Side-chain swaps in a minibinder against a DUF86 domain-containing protein

The target was a DUF86 domain-containing protein from Bacillota, possibly a single domain of a longer chain. The site was a mostly helical surface on which hydrophobic side chains lay among acidic ones. Every structure and binding effect described here was predicted by computation, not measured.

Target sequence: MSKIEWEVLQEKLAALLQYYKELKTLEGITWEEYSQNYLYKRAVERLIQLMVEVATDINNMLLKSLGKGPTPDYFSSFVELAEAGVIPMDFALEIAPSTGLRNVIVHEYQKLDDRIVYASIKKTLTYYFRYLQLITDYVNSLK

Starting binder sequence: MNLAKITPEQMEELYAEYLRRIGEEGGDPEEAERTVERAKEYYRRYLETGDLRFLGRALALLFQ

The 64-residue binder met the site with its third helix and both terminal loops. Its Leu3, Ala4, Leu52, Arg53, Leu55, Leu59 and Phe63 together covered target Phe75, Met89, Asp90, Leu93 and Pro97, while its Arg57 paired with target Glu83. Each mutant was made from, and compared with, the best design so far, initially this one. All swaps were in the binder.

The first mutant combined p.Gly56Val and p.Arg57Glu in the third helix. Gly56 had lightly touched target Val79, Met89 and Leu93, and Arg57 had formed a salt bridge with target Glu83. Computed binding went down sharply, and no reliable complex emerged. Glutamate probably repelled Glu83, and valine may have crowded the surface, but their effects could not be separated.

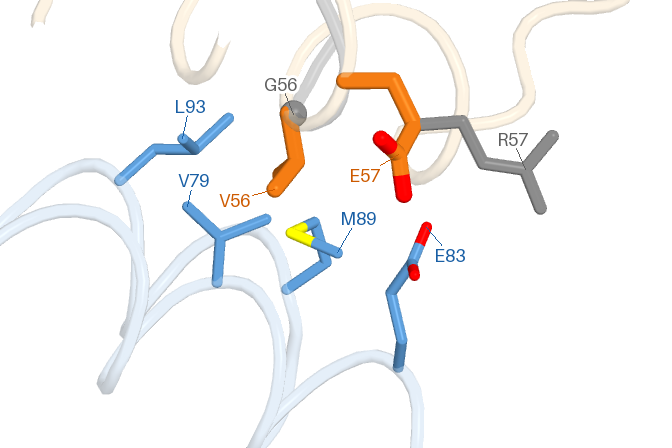
The p.Gly56Val and p.Arg57Glu swaps, overlaid on the earlier pose near target Val79, Glu83, Met89 and Leu93, with old side chains gray, new ones orange and target residues blue. Dashes in these pictures mark polar contacts in a single prediction; the text follows the consensus of the predictions, so the two can differ.

In the C-terminal loop, p.Phe63Leu was paired with p.Gln64Lys. Phe63 had rested on target Phe75, while Gln64 had grazed target Asp73. The predicted effect was negative, and the binder could not be placed with confidence. Leucine may have covered Phe75 less well, although the lysine could equally have been responsible.

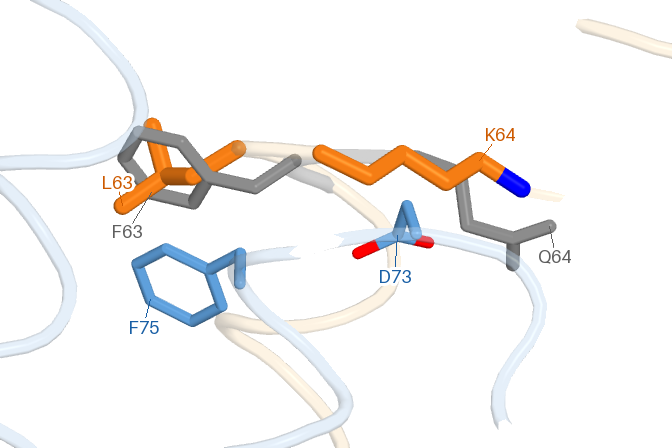
The p.Phe63Leu and p.Gln64Lys swaps near target Asp73 and Phe75.

The single swap p.Phe63Met replaced the same ring against target Phe75. Predicted affinity was essentially unchanged, and the starting design was retained. Methionine also lay against Phe75, suggesting that this contact did not require an aromatic partner.

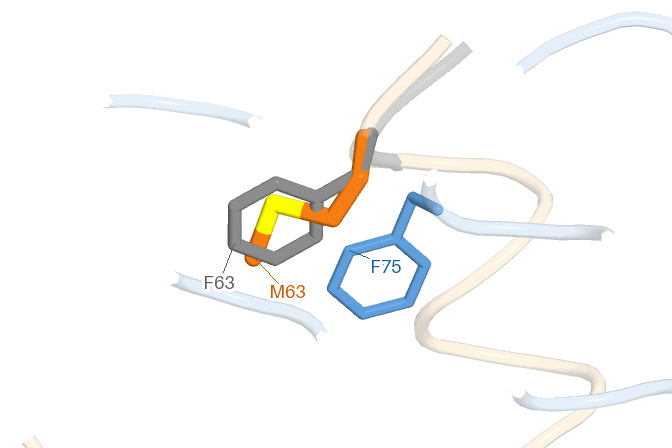
The p.Phe63Met swap beside target Phe75.

In the third helix, p.Ala60Leu enlarged a residue that had only brushed target Phe75 and Ser76. The modelled interface improved, making this the best design so far. Leucine reached target Ser76, Val79 and Glu80, probably filling space that alanine had left empty. Elsewhere, binder Asn2 gained contact with target Glu94, and binder Leu3 formed a backbone-to-backbone hydrogen bond with target Leu93. Binder Arg53 and Leu59 drew away from target Met89 and Phe75, respectively.

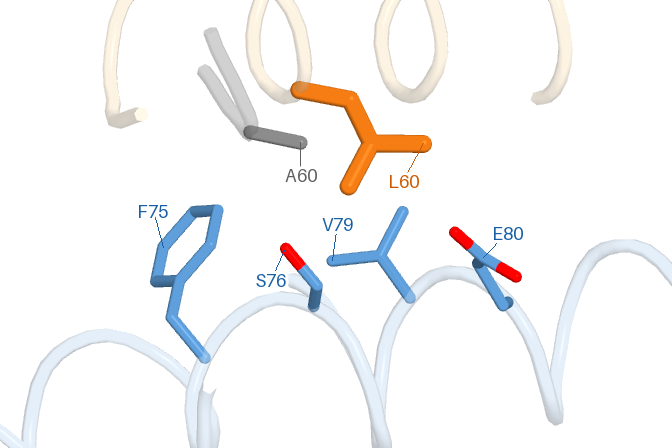
The p.Ala60Leu swap with target Phe75, Ser76, Val79 and Glu80.

With Leu60 in place, p.Phe63His put a polar ring where phenylalanine had met target Phe75. Predicted affinity increased, and the swap was carried forward. Histidine kept that contact and added a hydrogen bond to target Asp73. It plausibly suited a border between aromatic and acidic residues because it could engage both.

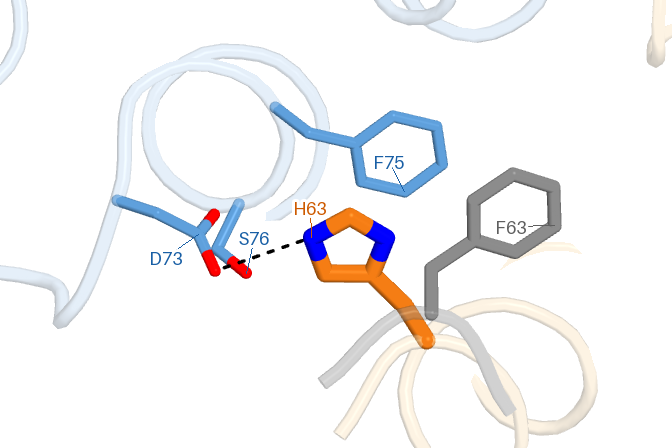
The p.Phe63His swap with target Asp73, Phe75 and Ser76.

The swap p.Arg57Thr shortened and neutralized the helix residue that formed the salt bridge to target Glu83. It was expected to hurt binding severely, and it gave no dependable pose. Threonine presumably had neither the reach nor the charge to hold Glu83.

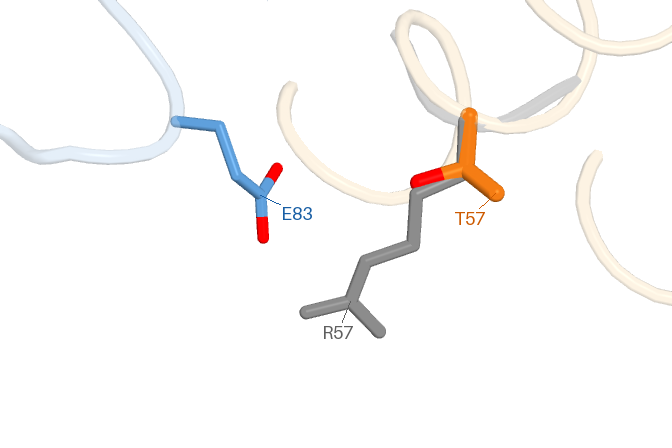
The p.Arg57Thr swap, overlaid on the earlier pose beside target Glu83.

Another mutant altered both terminal loops, with p.Ala4Lys and p.Gln64Phe. Ala4 had sat against target Asp90 and Leu93, and Gln64 had just reached target Pro72. Computed binding fell steeply, leaving the binder's position uncertain. Lysine might have been too large for the alanine's place despite the nearby acid, but neither swap was tested alone.

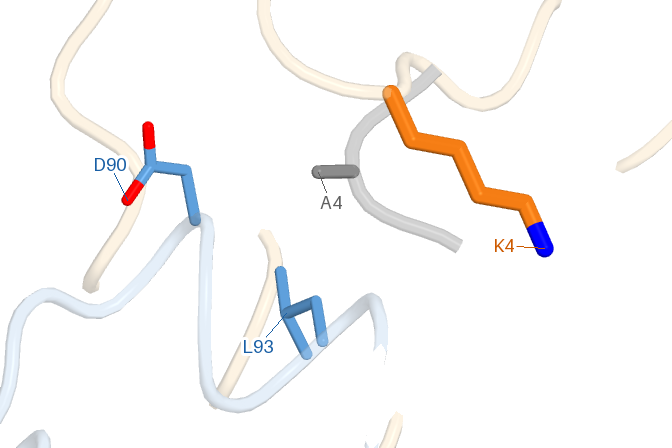
The p.Ala4Lys swap, overlaid on the earlier pose near target Asp90 and Leu93.

Within the third helix, p.Arg53His was combined with p.Leu59Tyr. Arg53 had by then only skimmed target Glu83 and Met89, and Leu59 had lain on target Leu93. The modelled interface deteriorated, so the pair was dropped. His53 nevertheless contacted both Glu83 and Met89 and hydrogen-bonded to the former, while Tyr59 met Phe75 as well as Leu93. These added contacts did not explain the decline.

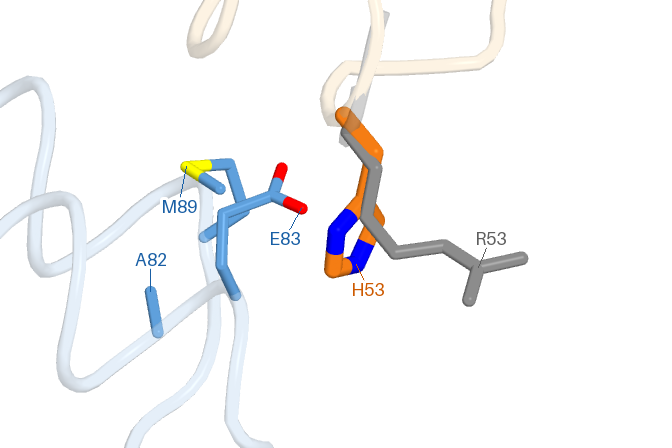
The p.Arg53His swap of the Tyr59 mutant, with target Ala82, Glu83 and Met89.

The p.Arg53His swap was then paired with p.Leu59Met, again replacing the arginine near target Glu83 and Met89 and the leucine on target Leu93. The predicted effect was positive, and this mutant became the best design so far. His53 made the same contacts as in the preceding mutant, and Met59 spanned Phe75 and Leu93, although binder His63 lost its hydrogen bond to target Asp73. Since the two mutants differed only at position 59, methionine was favored over tyrosine there, perhaps because a flexible chain fitted better than a bulky ring with a hydroxyl. How much of the gain over the parent belonged to each swap remained unknown.

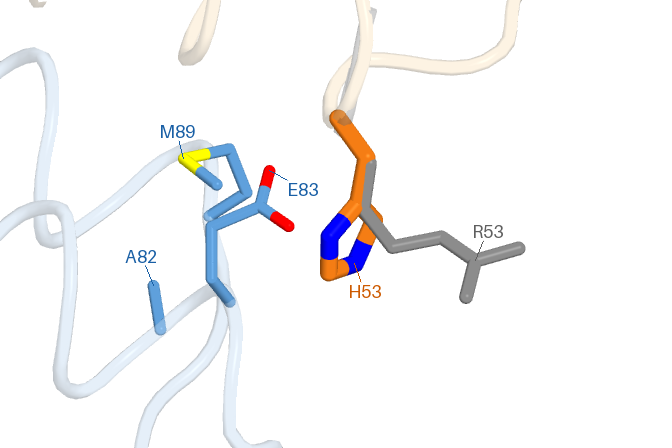
The p.Arg53His swap of the Met59 mutant, with target Ala82, Glu83 and Met89.

On this background, p.Arg57Gln put a neutral amide in place of the arginine paired with target Glu83. Predicted affinity decreased greatly, and no convincing complex was obtained. Glutamine was longer than threonine and could donate hydrogen bonds, yet it also failed to substitute, which pointed to a need for arginine's charge, probably together with its reach.

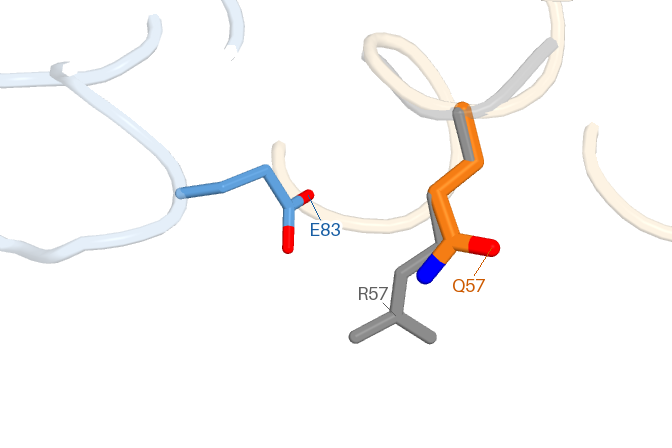
The p.Arg57Gln swap, overlaid on the earlier pose beside target Glu83.

In the N-terminal loop, p.Asn2Gln added one methylene to a side chain resting on target Glu94. The predicted effect was strongly negative. Glutamine scarcely reached Glu94, and the backbone hydrogen bond between binder Leu3 and target Leu93 disappeared. The shorter amide may have helped to seat the loop.

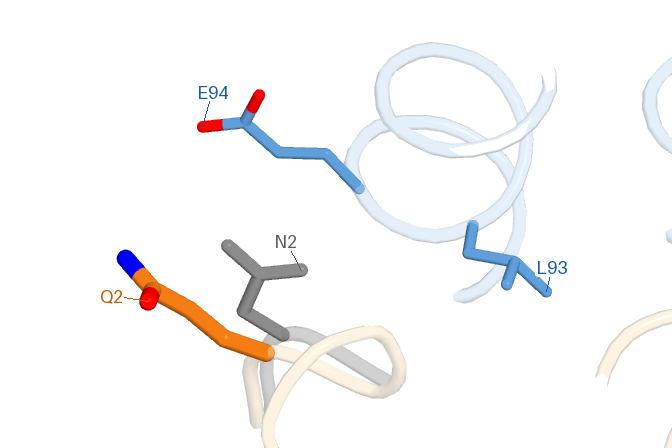
The p.Asn2Gln swap near target Leu93 and Glu94.

Nearby, p.Ala4Leu enlarged the residue lying against target Asp90 and Leu93. Computed binding went down. Leucine kept both contacts, but binder Asn2 left target Glu94 and the backbone bond from binder Leu3 was lost. The extra bulk probably pushed the loop outward, consistent with the earlier Lys4 mutant.

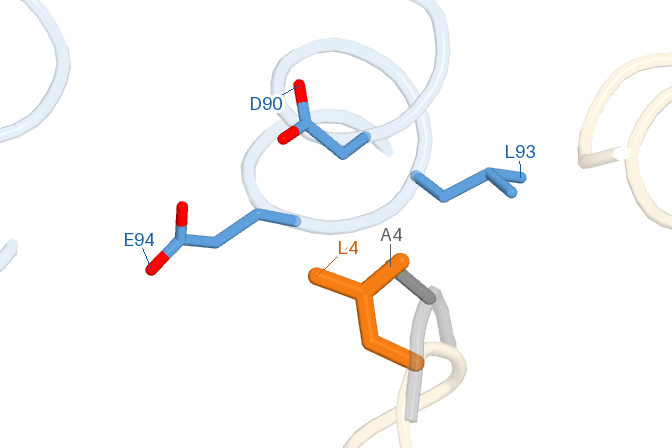
The p.Ala4Leu swap with target Asp90, Leu93 and Glu94.

The swap p.Leu60Tyr introduced a ring where leucine had covered target Ser76, Val79 and Glu80. The modelled interface deteriorated markedly. Tyrosine still met Ser76 and Glu80 but lost hydrophobic Val79. Taken with the alanine result, this suggested a space suited to a medium-sized aliphatic side chain.

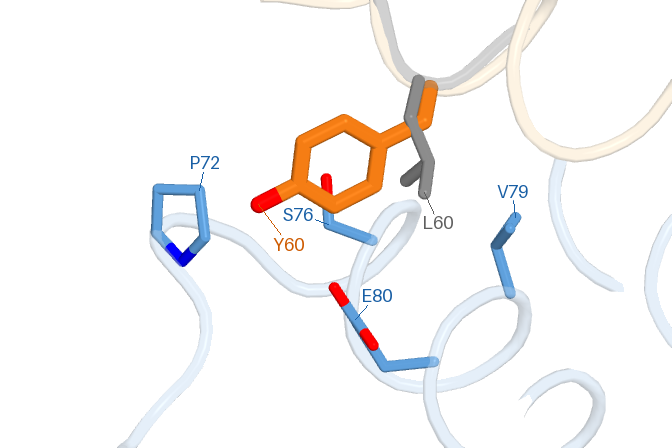
The p.Leu60Tyr swap with target Pro72, Ser76, Val79 and Glu80.

With p.Leu3Met, an unbranched chain replaced the loop leucine that touched target Phe75, Leu93 and Pro97 and hydrogen-bonded through its backbone to Leu93. The swap was expected to hurt binding. All of those contacts persisted, so they offered no explanation, although leucine's branched shape may have fitted more snugly.

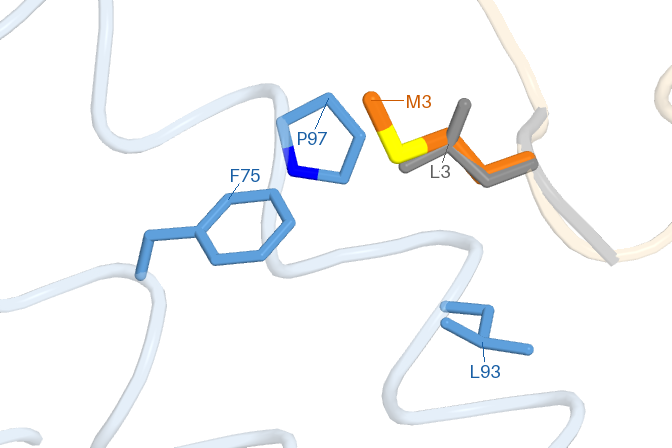
The p.Leu3Met swap among target Phe75, Leu93 and Pro97.

A double mutant joined p.Asn2Arg in the loop with p.His53Phe in the helix. Asn2 had contacted target Glu94, while His53 had touched target Met89 and hydrogen-bonded to Glu83. Predicted affinity decreased sharply, and the binding mode could not be established. Phenylalanine could not supply that hydrogen bond, and arginine may have unsettled the loop as glutamine seemed to, so either could have contributed.

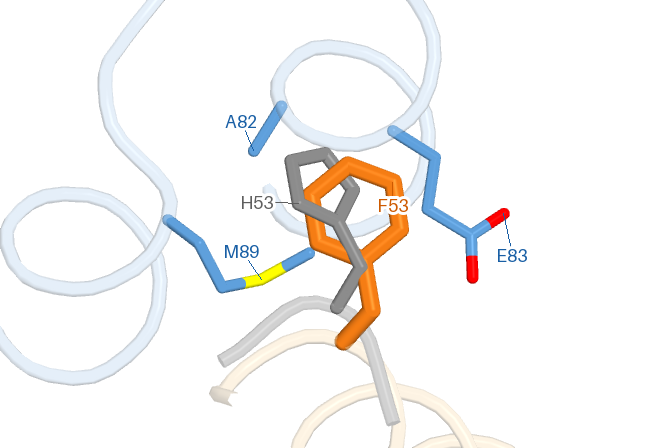
The p.His53Phe swap near target Ala82, Glu83 and Met89.

The swap p.Leu3Val shortened the side chain lying among target Phe75, Leu93 and Pro97. Computed binding went down by a wide margin. Valine retained Leu93 and Pro97 but missed Phe75, and binder Ala4 lost contact with Leu93. It was probably too short to bridge the patch that both leucine and methionine had spanned.

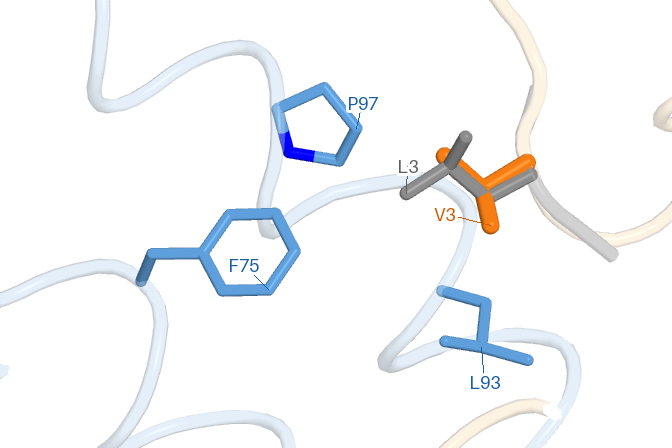
The p.Leu3Val swap with target Phe75, Leu93 and Pro97.

The best design overall carried p.Arg53His, p.Leu59Met, p.Ala60Leu and p.Phe63His. Its predicted binding was far better than that of the starting design, and its interface was modelled with confidence.

Final binder sequence: MNLAKITPEQMEELYAEYLRRIGEEGGDPEEAERTVERAKEYYRRYLETGDLHFLGRAMLLLHQ

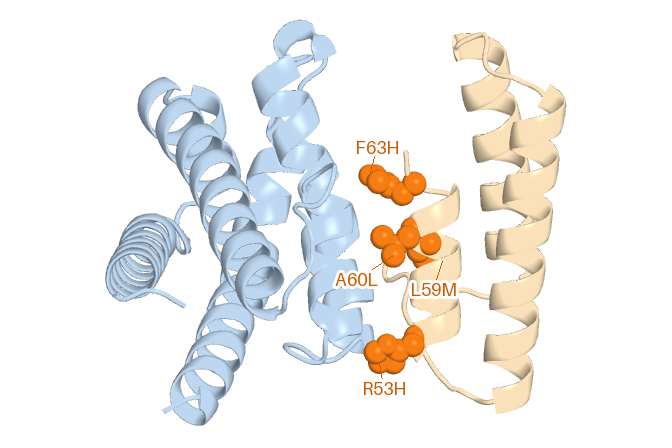
The whole final complex, with the target pale blue, the binder pale orange and the side chains that differ from the start shown as orange spheres.

The predictions favored a binder that covered the target's hydrophobic residues with moderately sized side chains. Binder Leu3 spanned Phe75, Leu93 and Pro97, Met59 bridged Phe75 and Leu93, and Leu60 reached Val79. Binder Leu52 and Leu55, never varied, covered Met89 and Leu93, respectively. Target Glu83 called for a long, positive partner in binder Arg57, accompanied by hydrogen-bonding His53. Histidine was also preferred at binder position 63, beside target Phe75, although its bond to Asp73 did not persist. The N-terminal loop did best with compact Asn2 and Ala4, which apparently let its backbone bond to target Leu93. The predictions argued against removing the charge at binder position 57, enlarging positions 2 or 4, replacing Leu3 with valine or methionine, and placing tyrosine at 59 or 60.